A phenylalanine at the end of a helix marks this site on vertebrate Protein C10, amid a largely hydrophobic surface edged by polar residues. The binder was a nanobody, numbered here sequentially along its chain, as is the target. Structures and outcomes alike were computed, not measured, with each effect judged by comparing predicted interfaces.

Target: MSSLQRTAPASQAVSLPLEQVKEALGEVLNALQSPTGSARLEEARENSGNDLGKVLQLLLPAAVQIQQEVLQNYGFSADGEGVLRFARLVKSYESQDPEIAAMSSKLKSFFLPPLPLPPHAGLSAPSS

Starting nanobody: QVQLVESGGGSVQAGGSLRLSCAASGKTDSIYVLGWFRQAPGKEREGVAALLKALDITYYADSVKGRFTVSLDNAKNTVYLQMNSLKPEDTALYYCAAIDLPKNSQKPTFEVDYWGQGTQVTVSA

At the start, the binder's CDR2 lay against target Phe111, while CDR1 and CDR3 covered the helical surface around target Leu56, Val64 and Gly80.

## Candidate 1

Tyr59Val + Gln106Glu + Pro108Tyr left predicted affinity about unchanged. In CDR2, Tyr59 had spanned target Leu52, Val55, Leu60, Phe111 and Pro113 and hydrogen-bonded to the Phe111 backbone. Valine kept only Leu52. In CDR3, position 106 stayed free of steady contact, and Tyr108 merely grazed target Pro61. The contacts do not explain why so much loss was tolerated.

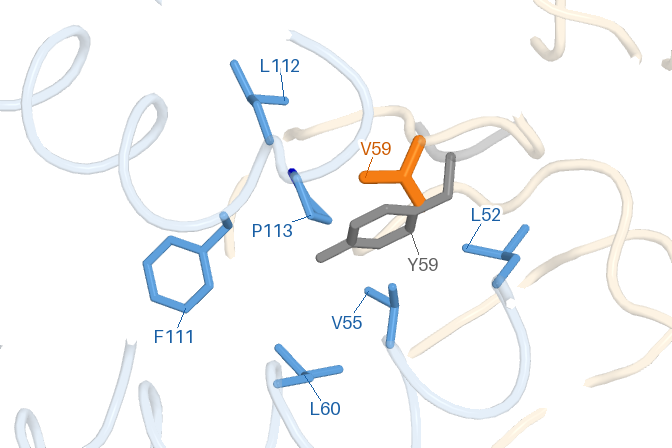
Tyr59Val beside target Leu52, Val55 and Phe111, with the old side chain gray, the new one orange and target residues blue. The close-ups each come from a single predicted structure, whose polar contacts are dashed; the discussion ignores those that don't recur across predictions.

## Candidate 2

With Tyr32Trp + Ala50Ser + Ile57Thr, predicted affinity decreased. The pose shifted, Trp32 in CDR1 added target Gly80 and Val83, and Ser50 still met target Leu52. Ile57 had packed against target Lys108, Phe111 and Leu112, but the smaller, polar threonine lost Phe111 and only brushed the others, a plausible cost.

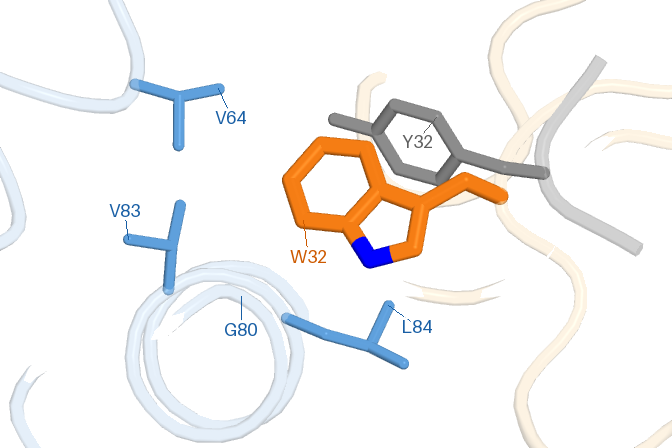
Tyr32Trp with target Val64, Gly80, Val83 and Leu84.

## Candidate 3

Ala50Tyr + Ile57Asp + Lys107His was predicted to be a weaker binder than the best design so far. Tyr50 added target Leu56, and His107 made no steady contact. Asp57 formed a salt bridge with target Lys108 but left Phe111, and binder Leu55 and Tyr59 also lost contacts there. The ion pair apparently could not make up for the disturbed packing.

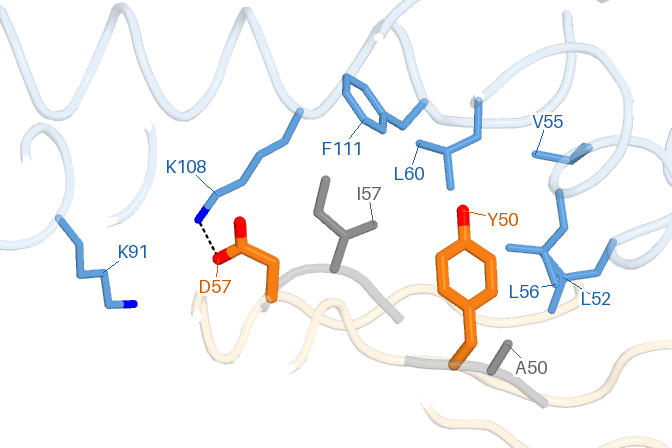
Ile57Asp and Ala50Tyr with target Leu52, Leu56, Lys108 and Phe111.

## Candidate 4

After Tyr32Phe + Tyr59Val, modelled binding moved neither up nor down. Phe32 kept target Val64 and traded Leu84 for Gly80, while Val59 again held only target Leu52. This second result suggested that the tyrosine was dispensable, although new contacts from binder Ser105 to target Ala78 and Asp79 may have compensated.

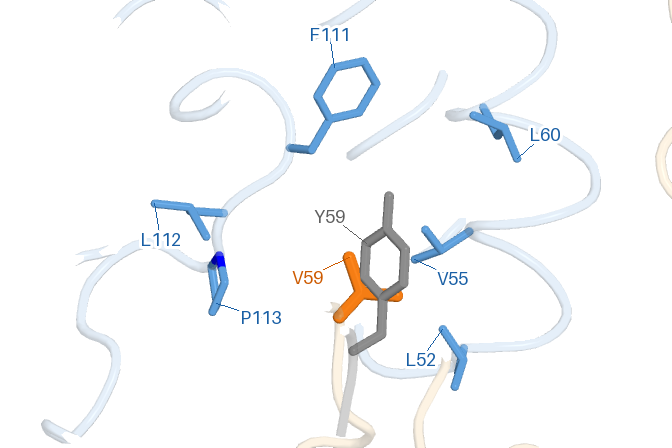
Tyr59Val with target Leu52, Val55, Leu60 and Phe111.

## Candidate 5

Leu55Ile + Ile57Arg + Leu101Ile brought a large predicted loss of affinity. The pose shifted, and Ile101 added target Val64. Ile55 kept target Phe111 but lost the backbone hydrogen bond to Lys108, and Arg57 retained only target Leu112. A positive charge so near the target's lysine may have been unwelcome.

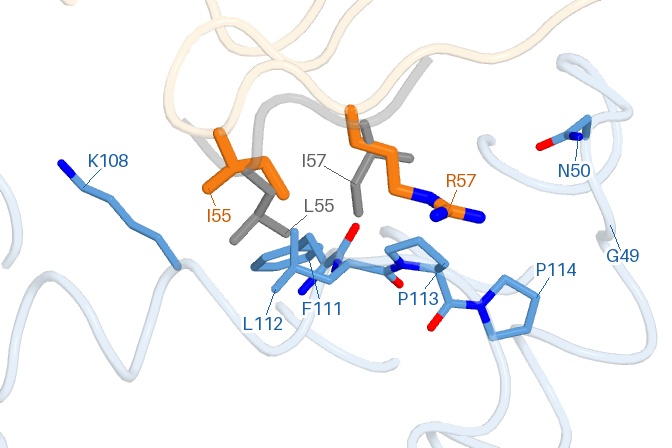
Ile57Arg and Leu55Ile near target Lys108, Phe111 and Leu112, with the old binder laid onto the new pose.

## Candidate 6

With Thr58Val + Tyr59Phe + Lys107Leu, predicted affinity was maintained. Lacking the hydroxyl, Phe59 lost the hydrogen bond but still packed against target Leu52, Val55 and Phe111. Positions 58 and 107 made little contact before or after. The hydrogen bond thus seemed inessential.

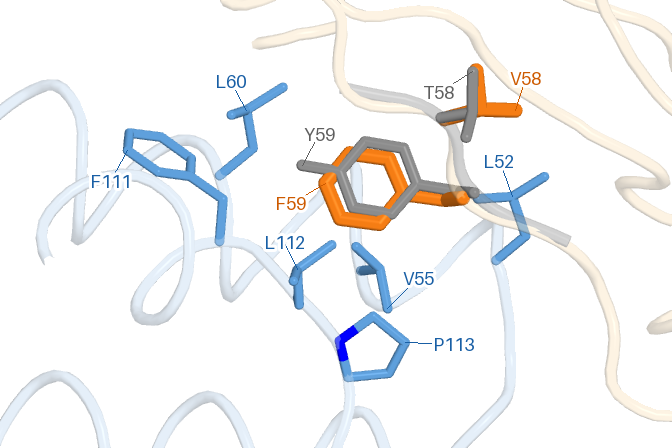
Tyr59Phe and Thr58Val with target Leu52, Val55, Phe111 and Leu112.

## Candidate 7

Ala50Asp + Tyr59Phe + Ile99Phe was predicted to bind far more weakly. No reliable pose emerged, so the new contacts were unknown. Since Phe59 had just been tolerated, suspicion fell on the charge replacing Ala50 beside target Leu52, or the ring replacing Ile99 against target Leu56.

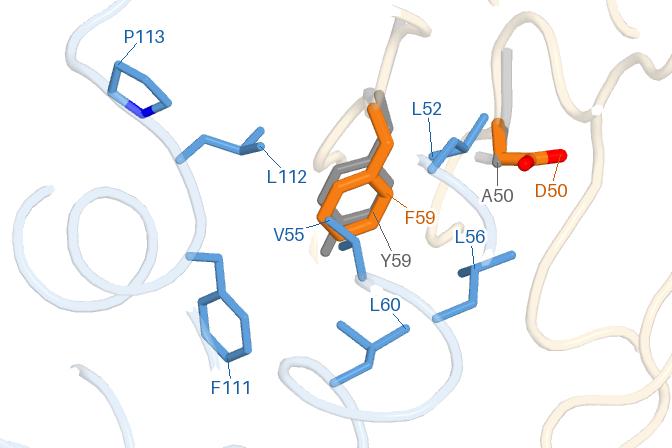
Tyr59Phe and Ala50Asp with target Leu52, Val55, Leu56 and Phe111.

## Candidate 8

After Leu55Ile + Ile99Ser, modelled binding moved downward. Ile55 packed against target Lys108 and Phe111, again without the backbone hydrogen bond, and the short, polar Ser99 let go of target Leu56. Either loss could have been responsible.

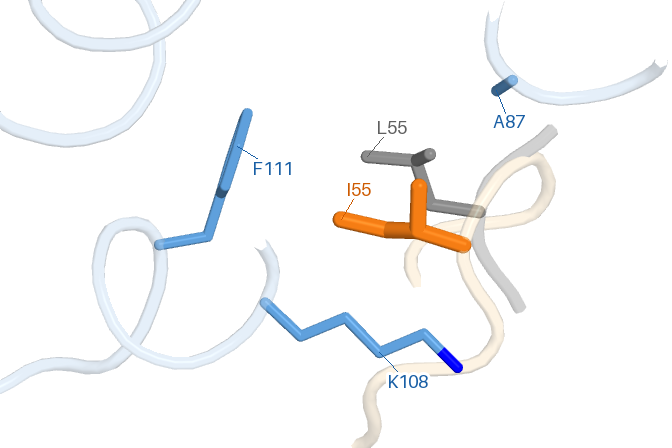
Leu55Ile with target Ala87, Lys108 and Phe111.

## Candidate 9

Tyr59Asn + Phe110Asn registered as a predicted loss of affinity. Asn59 kept target Leu52 and the hydrogen bond to the Phe111 backbone. In CDR3, Phe110 had covered target Leu60, Pro61 and Val64, whereas asparagine reached only Pro61. As a small residue at 59 had been tolerated, losing the ring at 110 was the likelier cause.

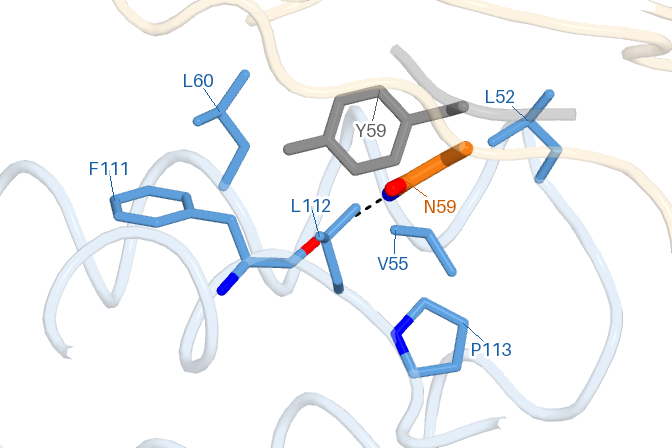
Tyr59Asn with target Leu52, Val55, Leu60 and Phe111.

## Candidate 10

For Ile57Tyr + Pro108Ile, predicted affinity fell. Ile108 preserved the proline's contacts with target Pro61 and Gln65, but Tyr57 lost target Lys108 and Phe111, keeping only Leu112. Position 57 seemed to need isoleucine's shape as well as a nonpolar surface.

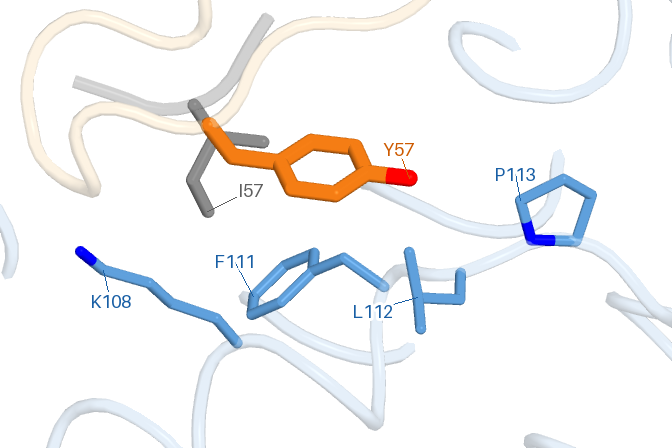
Ile57Tyr with target Lys108, Phe111 and Leu112.

## Candidate 11

Val33Ile + Thr58Arg was predicted to be a far stronger binder and became the best design so far. The direct contacts hardly explained it: Val33 had packed against target Leu56, Ile33 only grazed Leu56 and Leu60, and position 58 still just brushed target Leu112. However, binder Pro102 and Ser105 gained backbone-to-backbone hydrogen bonds with target Gly80 and Ala78, so CDR3 may have seated better. Both mutations were carried forward.

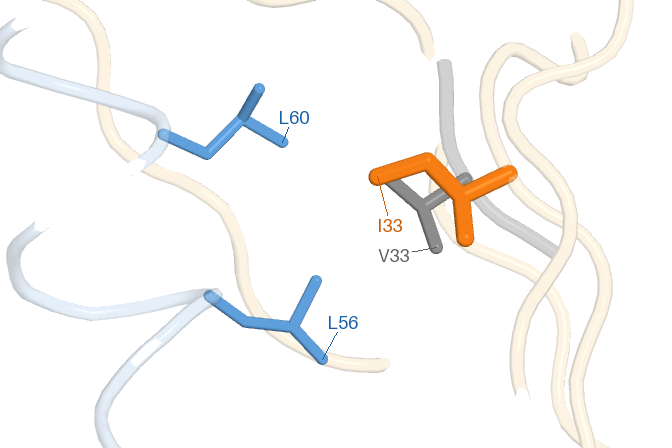
Val33Ile with target Leu56 and Leu60.

## Candidate 12

After Leu52Ile + Tyr59Trp + Phe110Val, modelled binding dropped sharply from the best design so far. Binder Ile52 kept target Leu60 and added Phe111, but the bulky Trp59 left Phe111 for target Asn50 and Asp51. Val110 lost target Leu60 and Val64, as asparagine had, and binder Ser105 lost its hydrogen bonds to target Ala78 and Asp79. The damage may have been shared.

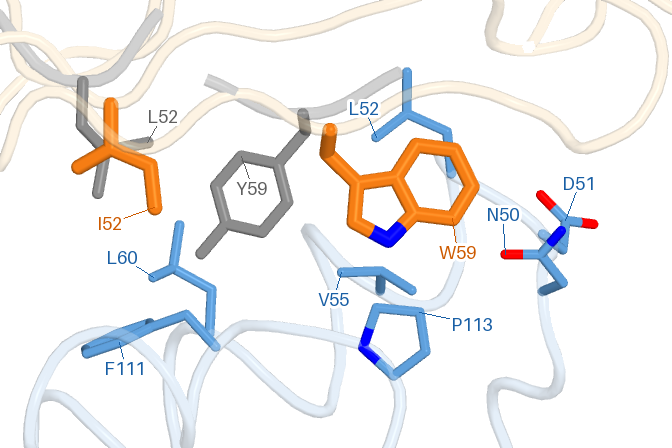
Tyr59Trp and Leu52Ile with target Asn50, Asp51, Leu60 and Phe111.

## Candidate 13

Leu52Lys + Tyr59Ser + Leu101Phe gave a large predicted loss of affinity. The complex could not be modelled with confidence. Binder Leu52 had rested on target Leu60, a poor neighbour for a charge, and Leu101 on target Gly80 and Leu84, where a ring might not fit. Ser59 also removed nonpolar surface, so no single cause could be assigned.

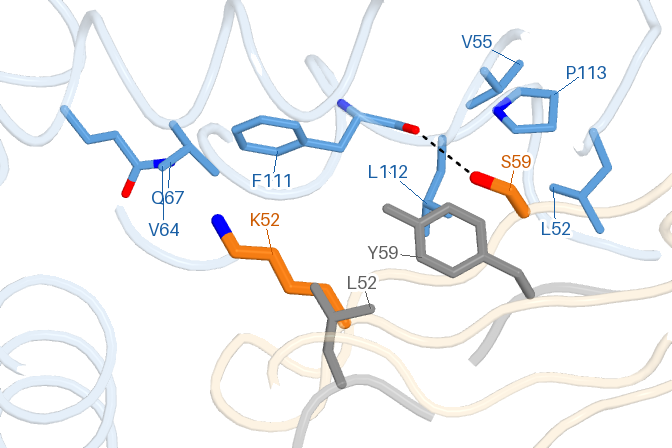
Tyr59Ser and Leu52Lys with target Leu52, Val55, Val64 and Phe111.

## Candidate 14

With Leu55Ala + Pro108Ile, predicted affinity decreased. Ala55 kept the backbone hydrogen bond to target Lys108 but no longer reached Phe111. Ile108 held target Val64 and Gln65 but lost Pro61, and binder Ser105 came away from target Gln68 and Ala78. Either loop may have paid the price.

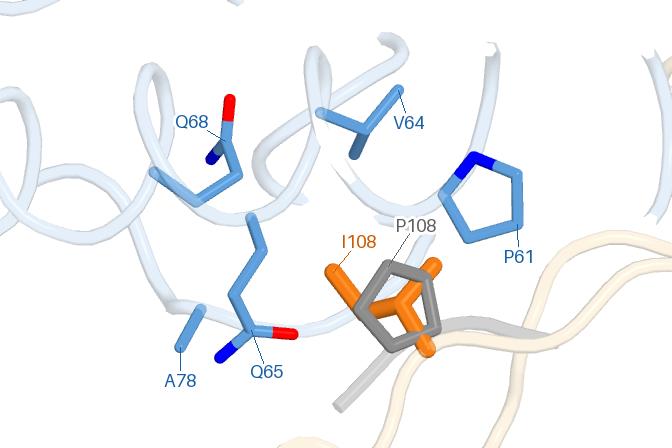
Pro108Ile with target Pro61, Val64 and Gln65.

## Candidate 15

Asp29Ser + Pro102Leu + Pro108Lys was predicted to bind more strongly than the best design so far and replaced it. The pose shifted. Leu102 exchanged the proline's backbone hydrogen bond for packing against target Gly80 and Glu81. Ser29 just reached target Leu84, and binder Lys108 lay only loosely against target Gln57, Pro61 and Gln65. Binder Tyr32 gained target Val64 and Leu84, and Ile33 settled onto target Leu56. Removing both prolines may have let CDR3 adjust, though no mutation was tested alone.

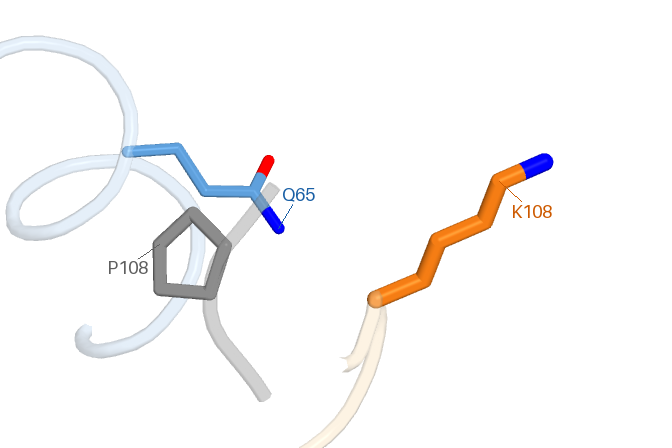
Pro108Lys near target Gln65, with the old binder laid onto the new pose.

## What the target wants

The best design overall was candidate 15, carrying Asp29Ser + Val33Ile + Thr58Arg + Pro102Leu + Pro108Lys. Its interface was confidently modelled and its predicted binding far better than at the start.

Final nanobody: QVQLVESGGGSVQAGGSLRLSCAASGKTSSIYILGWFRQAPGKEREGVAALLKALDIRYYADSVKGRFTVSLDNAKNTVYLQMNSLKPEDTALYYCAAIDLLKNSQKKTFEVDYWGQGTQVTVSA

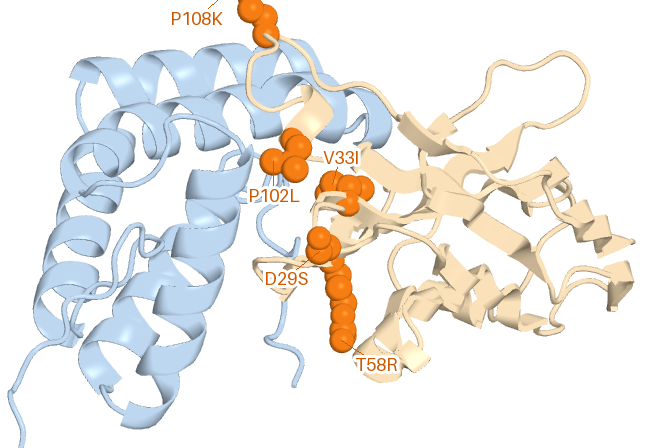
The final complex, with the target pale blue, the binder pale orange and side chains that differ from the start as orange spheres.

The predictions favor aliphatic side chains around target Phe111, supplied by binder Leu52, Leu55 and Ile57. Every replacement at 57 lost that contact and appeared in a poorer candidate. They also favor binder Phe110 over target Leu60, Pro61 and Val64, with Tyr32, Ile33, Leu101 and Leu102 covering the surface from target Leu56 to Leu84. Polar contacts suited the rim, where binder residues 105 to 107 hydrogen-bonded to target Gln65, Gln68, Ala78 and Gly80. Binder Tyr59, despite its broad reach, could give way to valine or phenylalanine.

The predictions argue against charges at binder positions 50, 52 and 57, and against shrinking 55, 99 or 110. Since mutations always came in groups, these preferences remain inferences.